Designing a nanobody against PilZ

How does a binder grip a surface where greasy side chains, polar backbone and charges lie side by side? The type IV pilus assembly protein PilZ, from Gammaproteobacteria, poses this problem. Its strands carry hydrophobic residues that reward burial, while neighbouring charged groups need either water or a partner. All structures and outcomes here come from computation, and none has been measured.

The target sequence: MGLPRGAGIINLPIKDKTTLYASYMPFIKGGAIFVPTPRQYKLGEEVFVVLTLPDDAERIPLTGKVVWVNHRSQGQRPAGFGLQLVGEQGDIARRKIEAQLGGSLQSDKPTYTL

The starting nanobody, numbered sequentially along its chain: QVQLQESGGGLVQAGGSLRLSCATSTHLSSDYSMAWFRQAPGKEREFVAVLWGDDGRTDYANSVKNRFTISRDNAKNTVYLQMNSLKPEDTAVYYCAAFNLPPRGLIIGSLSNWGQGTQVTVSS

Predicted starting complex, target first:
Amino acid sequence: MGLPRGAGIINLPIKDKTTLYASYMPFIKGGAIFVPTPRQYKLGEEVFVVLTLPDDAERIPLTGKVVWVNHRSQGQRPAGFGLQLVGEQGDIARRKIEAQLGGSLQSDKPTYTL
Amino acid sequence: QVQLQESGGGLVQAGGSLRLSCATSTHLSSDYSMAWFRQAPGKEREFVAVLWGDDGRTDYANSVKNRFTISRDNAKNTVYLQMNSLKPEDTAVYYCAAFNLPPRGLIIGSLSNWGQGTQVTVSS
């Protein structure tokens, strides 16, 4: 058992609306954003994500907890975790994401999660 | 790995000021971003301020805008958080963090550890 590690800061630059659609989890209360990674995370683990959205240079520092885990890549669902969008920064992110997705929020095309 | 030590907290009356310091274990590279977070009792840790390493811009949580200023002194390997017009709602343990942002498409955990933080208590 090694020394305890603090929470890492994860860079998540989402460059296009197709990836944004696949990453967004509107079925989670307040919304969540999926972070693809081969590193394993546990439900409830605290994480810090710097989110950048398509066509928007503003970085959104997000803090919160893991609320979803894909343990391994399967089909178009990569390994990774979902970060719930909470608090002031989470609300900013959710509003910006939903504004960009617009009608795509109602799409039934596959995502990284559901 | 960057080691970080917060200091400068204390008890202060509402309306008062404090300056927090974050000493780093190595020279502050202009490529490192520096950030402050806080955690009030019974609440989750929340973002306060960031000084982005790549372009030097700053961003603040809305609750602290125009009251708090983040800055760095590269000669002293120190990052500061100047806190003015303090409110009881600012009572928390404050933590600093240092990190690099990797190239597009990579996820890199910062090697910064959450330290002990520095307690700020704002009395009414």
């Amino acid at each position: 058992m090694g020394l305890p590690r603090g929470a890492g800061i994860i860079n998540l630059p989402i460059k296009d609306k197709t990836t944004l659609y696949a990453s967004y989890m509107p079925f989670i209360k307040g919304g969540a954003i999926f972070v693809p990674t081969p590193r394993q995370y546990k439900l409830g683990e605290e994480v810090f994500v710097v989110l950048t959205l398509p066509d928007d240079a503003e970085r959104i520092p997000l803090t919160g907890k893991v609320v979803w885990v894909n343990h391994r890549s399967q089909g178009q669902r990569p390994a990774g975790f979902g970060l719930q969008l909470v608090g002031e920064q989470g609300d900013i992110a959710r509003r910006k994401i939903e504004a960009q997705l617009g009608g795509s929020l109602q799409s039934d095309k596959p995502t990284y999660t559901l | 790995q960057v080691q970080l030590q917060e200091s400068g907290g204390g008890l202060v009356q509402a309306g008062g000021s404090l300056r927090l310091s974050c000493a780093t274990s190595t020279h502050l590279s202009s490529d490192y971003s520096m950030a402050w977070f806080r955690q009030a009792p019974g609440k989750e840790r929340e973002f306060v301020a960031v000084l982005w390493g790549d372009d030097g811009r700053t961003d603040y949580a809305n609750s602290v805008k125009n009251r708090f200023t983040i800055s760095r002194d590269n000669a002293k390997n120190t990052v500061y958080l100047q806190m003015n017009s303090l409110k009881p709602e600012d009572t928390a343990v404050y933590y600093c963090a240092a990190f690099n942002l990797p190239p597009r498409g990579l996820i890199i955990g910062s090697l910064s550890n959450w330290g002990q933080g520095t307690q700020v208590t704002v009395s009414s």

The nanobody's framework rests against target F48, P61 and T63, its CDR2 loop meets target V50 and R59, and its CDR3 loop follows the strand bearing target I9 and N11. Each candidate makes substitutions in the parent sequence, the best design so far.

What happens with F to R at position 99, in CDR3? Predicted binding is far weaker. Binder F99 packs against target I9, whereas the arginine version has no reliable pose. A charge probably suits this hydrophobic contact poorly.

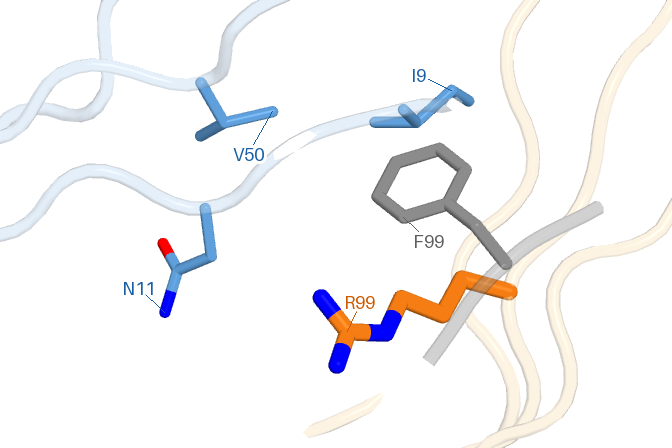
F to R at position 99, overlaid on the earlier pose near target I9, N11 and V50, with the old side chain gray, the new orange and the target blue. Only one of the repeated predictions is pictured each time, with dashes for its possible hydrogen bonds; the discussion ignores those that don't recur across predictions.

What about W to M at position 52, in CDR2? This candidate ranks far worse. The tryptophan lies against target V50 and R59, and without it the model cannot place the binder with confidence. Methionine is hydrophobic too, so the broad, flat ring may be what matters.

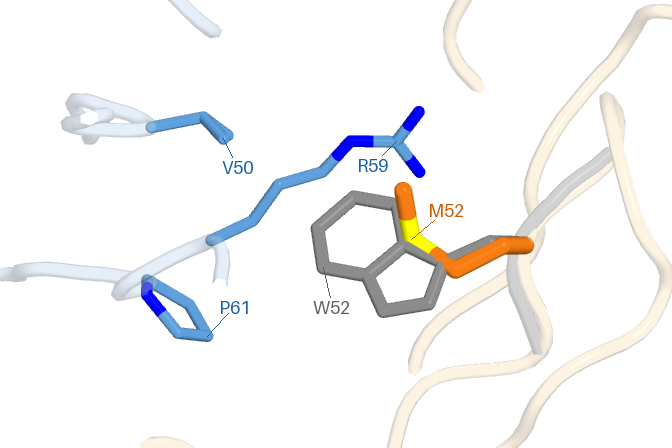
W to M at position 52, overlaid on the earlier pose beside target V50, R59 and P61.

Suppose CDR3 takes R to H at position 104 and L to I at position 106? Predicted affinity is about the same. Binder R104 sits against the like-charged target K15, while histidine makes no lasting contact, and either residue at 106 only grazes target N11. The pose shifts, costing binder S110 its backbone hydrogen bond to target I9, which may offset any relief from repulsion. The parent sequence stays.

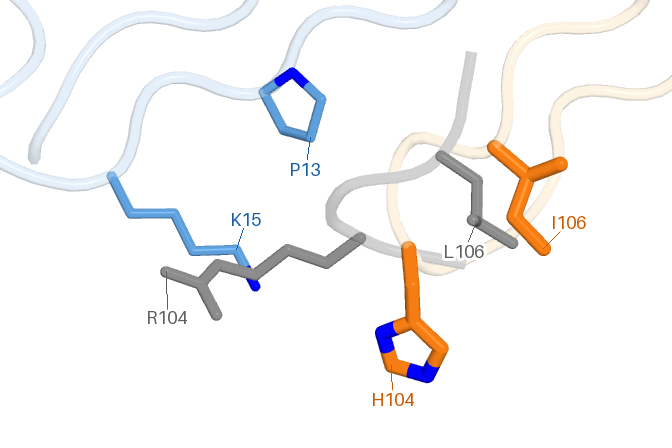
R to H at position 104 and L to I at position 106, with target P13 and K15.

How does CDR3 respond to F to M at position 99, L to N at position 101 and P to Y at position 103? The candidate scores far below the parent sequence, with no dependable pose. Originally, binder F99 covers target I9, L101 leans on target N11 and V50, and P103 brushes target N11. Disturbed hydrophobic packing is a plausible cause, but no single substitution can be blamed.

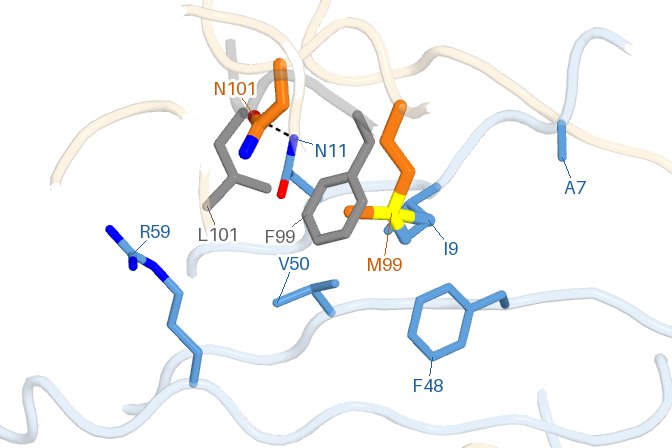
F to M at position 99 and L to N at position 101, among target I9, N11, F48 and V50.

What follows from D to N at position 55, in CDR2, with F to L at position 99? The nanobody is predicted to bind far worse, and its placement becomes uncertain. Binder D55 hardly reaches target R59, so suspicion falls on the lost ring against target I9, though the pair does not isolate it.

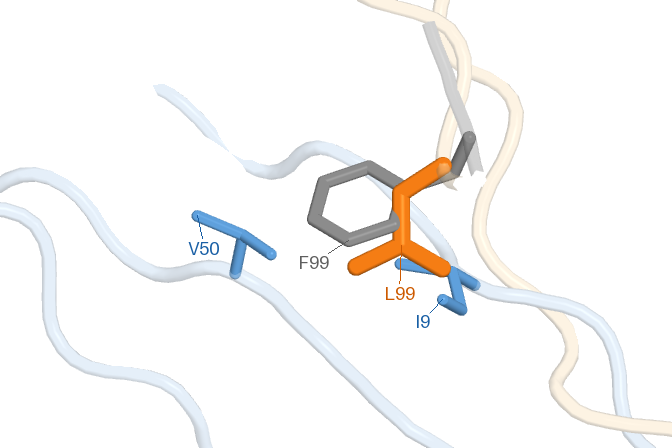
F to L at position 99, overlaid on the earlier pose near target I9 and V50.

Now consider D to Y at position 59 in CDR2, F to Y at position 99 and I to Y at position 108 in CDR3: what results? Predicted affinity is far lower, with no credible pose. In the parent sequence, binder D59 only skims target R59, and binder I108 skims target I9, I10 and N11. Tyrosine keeps the ring at 99, but its hydroxyl may be unwelcome near target I9; either other substitution could also contribute.

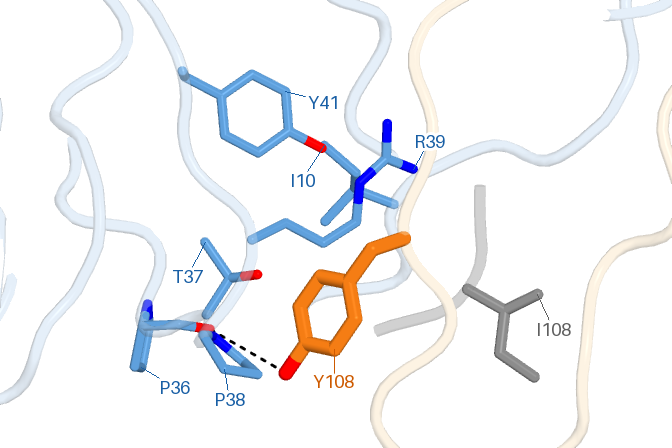
I to Y at position 108, near target I10, T37, R39 and Y41.

What does I to V at position 107, in CDR3, do? It ranks about level with the parent sequence, which is retained. Isoleucine packs against target T37 and the shorter valine against target I10, apparently an even trade.

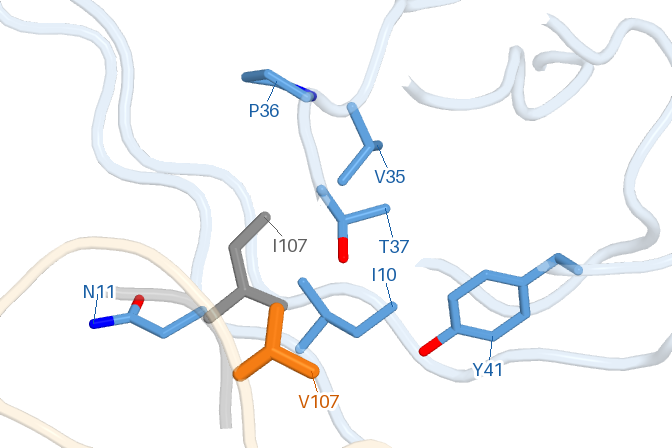
I to V at position 107, beside target I10 and T37.

What about L to T at position 106 with I to Y at position 108? This pair is predicted to bind better and becomes the parent sequence. Threonine, like leucine, just brushes target N11. Tyrosine goes beyond isoleucine's glancing contacts, hydrogen bonding to target T37 and packing against R39, as suits a polar aromatic residue at a polar loop. Binder D55 also gains a salt bridge to target R59, while binder S110 loses its backbone bond to target I9. The pair shares the credit, but tyrosine at 108 is evidently tolerable, making it a less likely cause of the earlier setback.

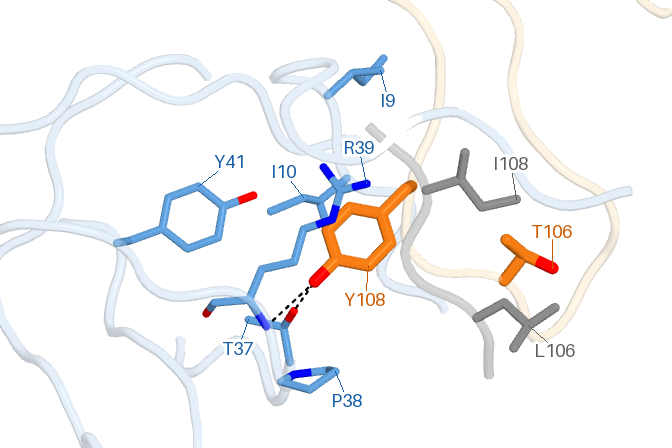
L to T at position 106 and I to Y at position 108, with target I10, T37 and R39.

How does CDR3 fare with G to E at position 109, S to G at position 110 and S to L at position 112? Predicted binding is stronger, and all three are carried forward. The pose shifts, and the backbone pairing with target I9 passes from binder G109 to G110, where serine made only light contact. Binder E109 packs against target I10 and R39 and hydrogen bonds to T37. Binder L112, replacing a serine with no stable contact, pairs its backbone with target A7 and packs against I9 and F48. Together they seem to match backbone to strand and side chains to their surroundings.

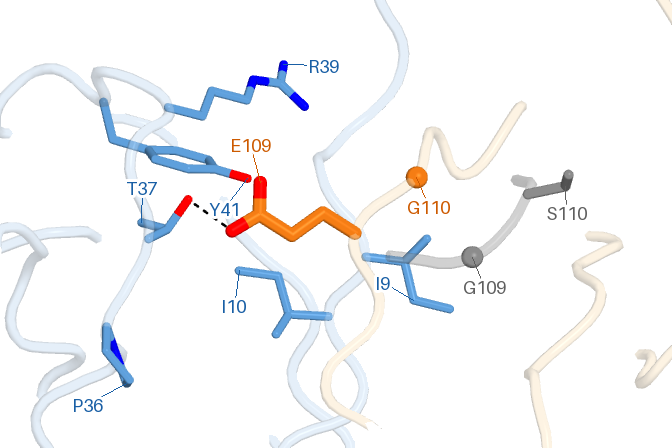
G to E at position 109 and S to G at position 110, with the old binder overlaid on the new pose near target I9, I10, T37 and R39.

What comes of I to W at position 107? The candidate scores above the parent sequence and replaces it. In the current pose isoleucine touches target L12 and P13, while tryptophan lies against I10 and T37, and binder E109 gains packing against target Y41. Since valine made little difference on an earlier parent, the large ring may help by filling more space between strand and loop.

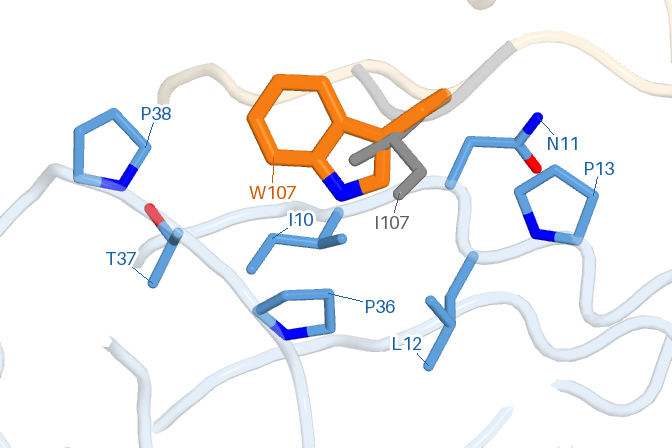
I to W at position 107, among target I10, L12, P13 and T37.

What if we make R to D at position 104 and E to G at position 109? Predicted affinity is lower. Binder R104 lies against the like-charged target R59, whereas aspartate forms a salt bridge with target K15 and touches P13. Glycine, however, exchanges glutamate's contacts with target I10, T37, R39 and Y41 for a backbone bond to I9. The pose shifts, and binder D55, G105 and T106 lose polar contacts. These losses may outweigh the new charge pair, though the two substitutions cannot be separated.

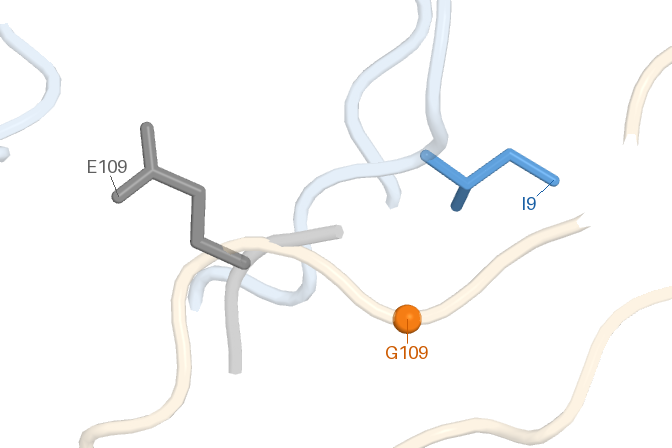
E to G at position 109, with the old binder overlaid on the new pose beside target I9.

What is the effect of N to Y at position 100, in CDR3? Predicted binding is essentially unchanged, and asparagine stays. Neither residue holds a contact with the target, so the ring presumably has nothing to pack against.

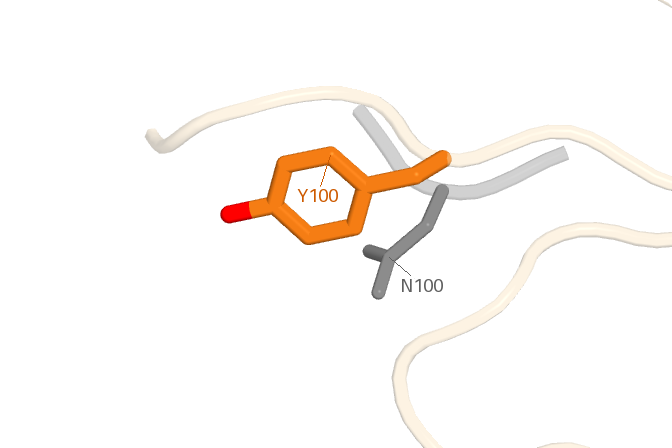
N to Y at position 100, with no target residue close enough to draw.

And L to M at position 111, also in CDR3? It scores about even and is not adopted. Leucine grazes target A7, I9 and R39, and methionine settles against A7, apparently too small a gain to matter.

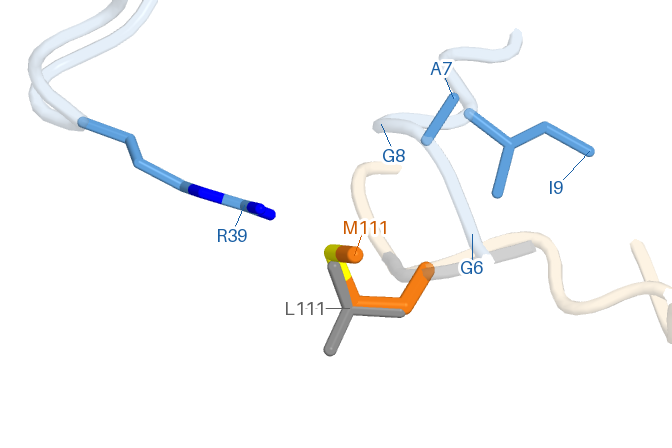
L to M at position 111, near target A7, I9 and R39.

How about D to G at position 59? The ranking hardly moves, so the parent sequence stands. The binder's aspartate only brushes target R59 and glycine makes no lasting contact, suggesting that little depends on this side chain.

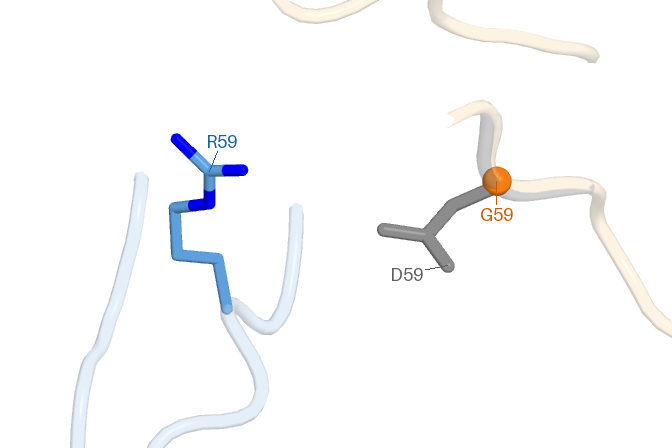
D to G at binder position 59, near target R59.

What does D to N at position 55 do alone? Predicted affinity is much the same, and aspartate is kept. Its salt bridge to target R59 dwindles to a light touch, perhaps tolerated because binder D54 also pairs with that arginine. Although the parent differs, this points further toward F to L at position 99 as the trouble in the earlier pair.

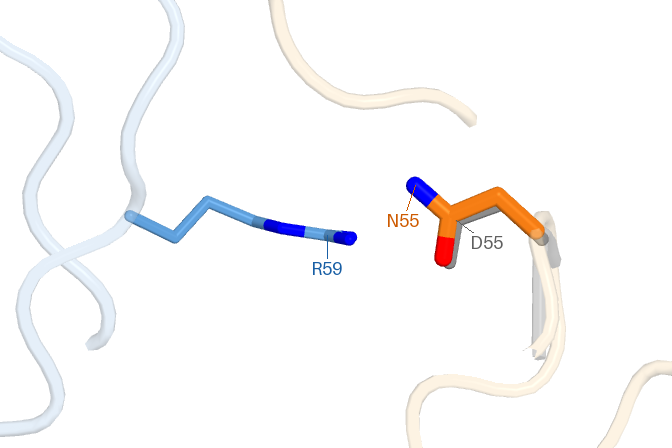
D to N at position 55, beside target R59.

What happens with L to K at position 101? The candidate is predicted to bind worse and is set aside. Leucine packs against target N11 and V50, while lysine keeps no regular contact, and binder N62 loses a backbone hydrogen bond to target E88. This spot appears to prefer a nonpolar side chain, consistent with the earlier candidate carrying asparagine here.

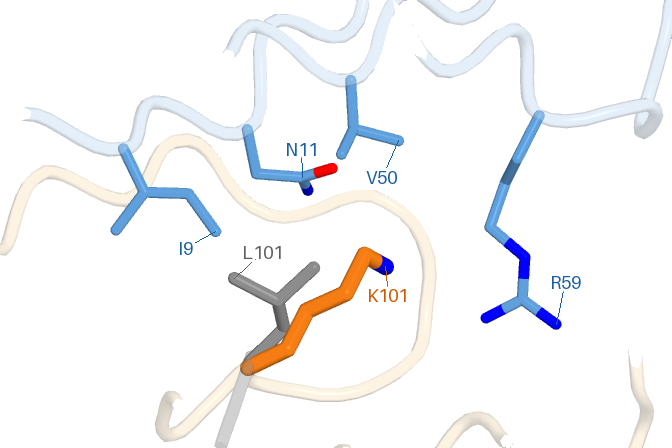
L to K at position 101, near target I9, N11, V50 and R59.

The best design therefore carries T106, W107, Y108, E109, G110 and L112, all in CDR3. It ranks far better than the start, with a confidently modelled interface, in which binder Y108 now pairs its backbone with target N11.

Its sequence: QVQLQESGGGLVQAGGSLRLSCATSTHLSSDYSMAWFRQAPGKEREFVAVLWGDDGRTDYANSVKNRFTISRDNAKNTVYLQMNSLKPEDTAVYYCAAFNLPPRGTWYEGLLNWGQGTQVTVSS

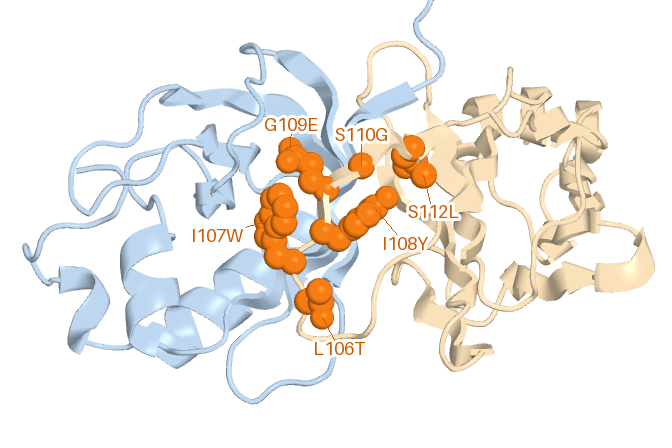
The final complex, with the target pale blue, the binder pale orange and side chains that differ from the start as orange spheres.

What, then, does PilZ want? The predictions favor a hydrophobic core: binder F99 against target I9 and F48, W52 against target V50 and R59, and L101 against target N11 and V50. They favor a CDR3 whose backbone pairs with target A7, I9 and N11, with a large ring at binder position 107 and, as a group, glutamate at 109 toward the target's T37 loop, glycine at 110 and leucine at 112. Framework contacts from binder F37, R45, F47 and N62 persist, though no substitution tests them. Avoid charge at binder positions 99 and 101, and keep the rings at 52 and 99. Expect little from the substitutions tried at 55, 59, 100 and 111, and do not count on one new salt bridge to repay the loss of broad packing.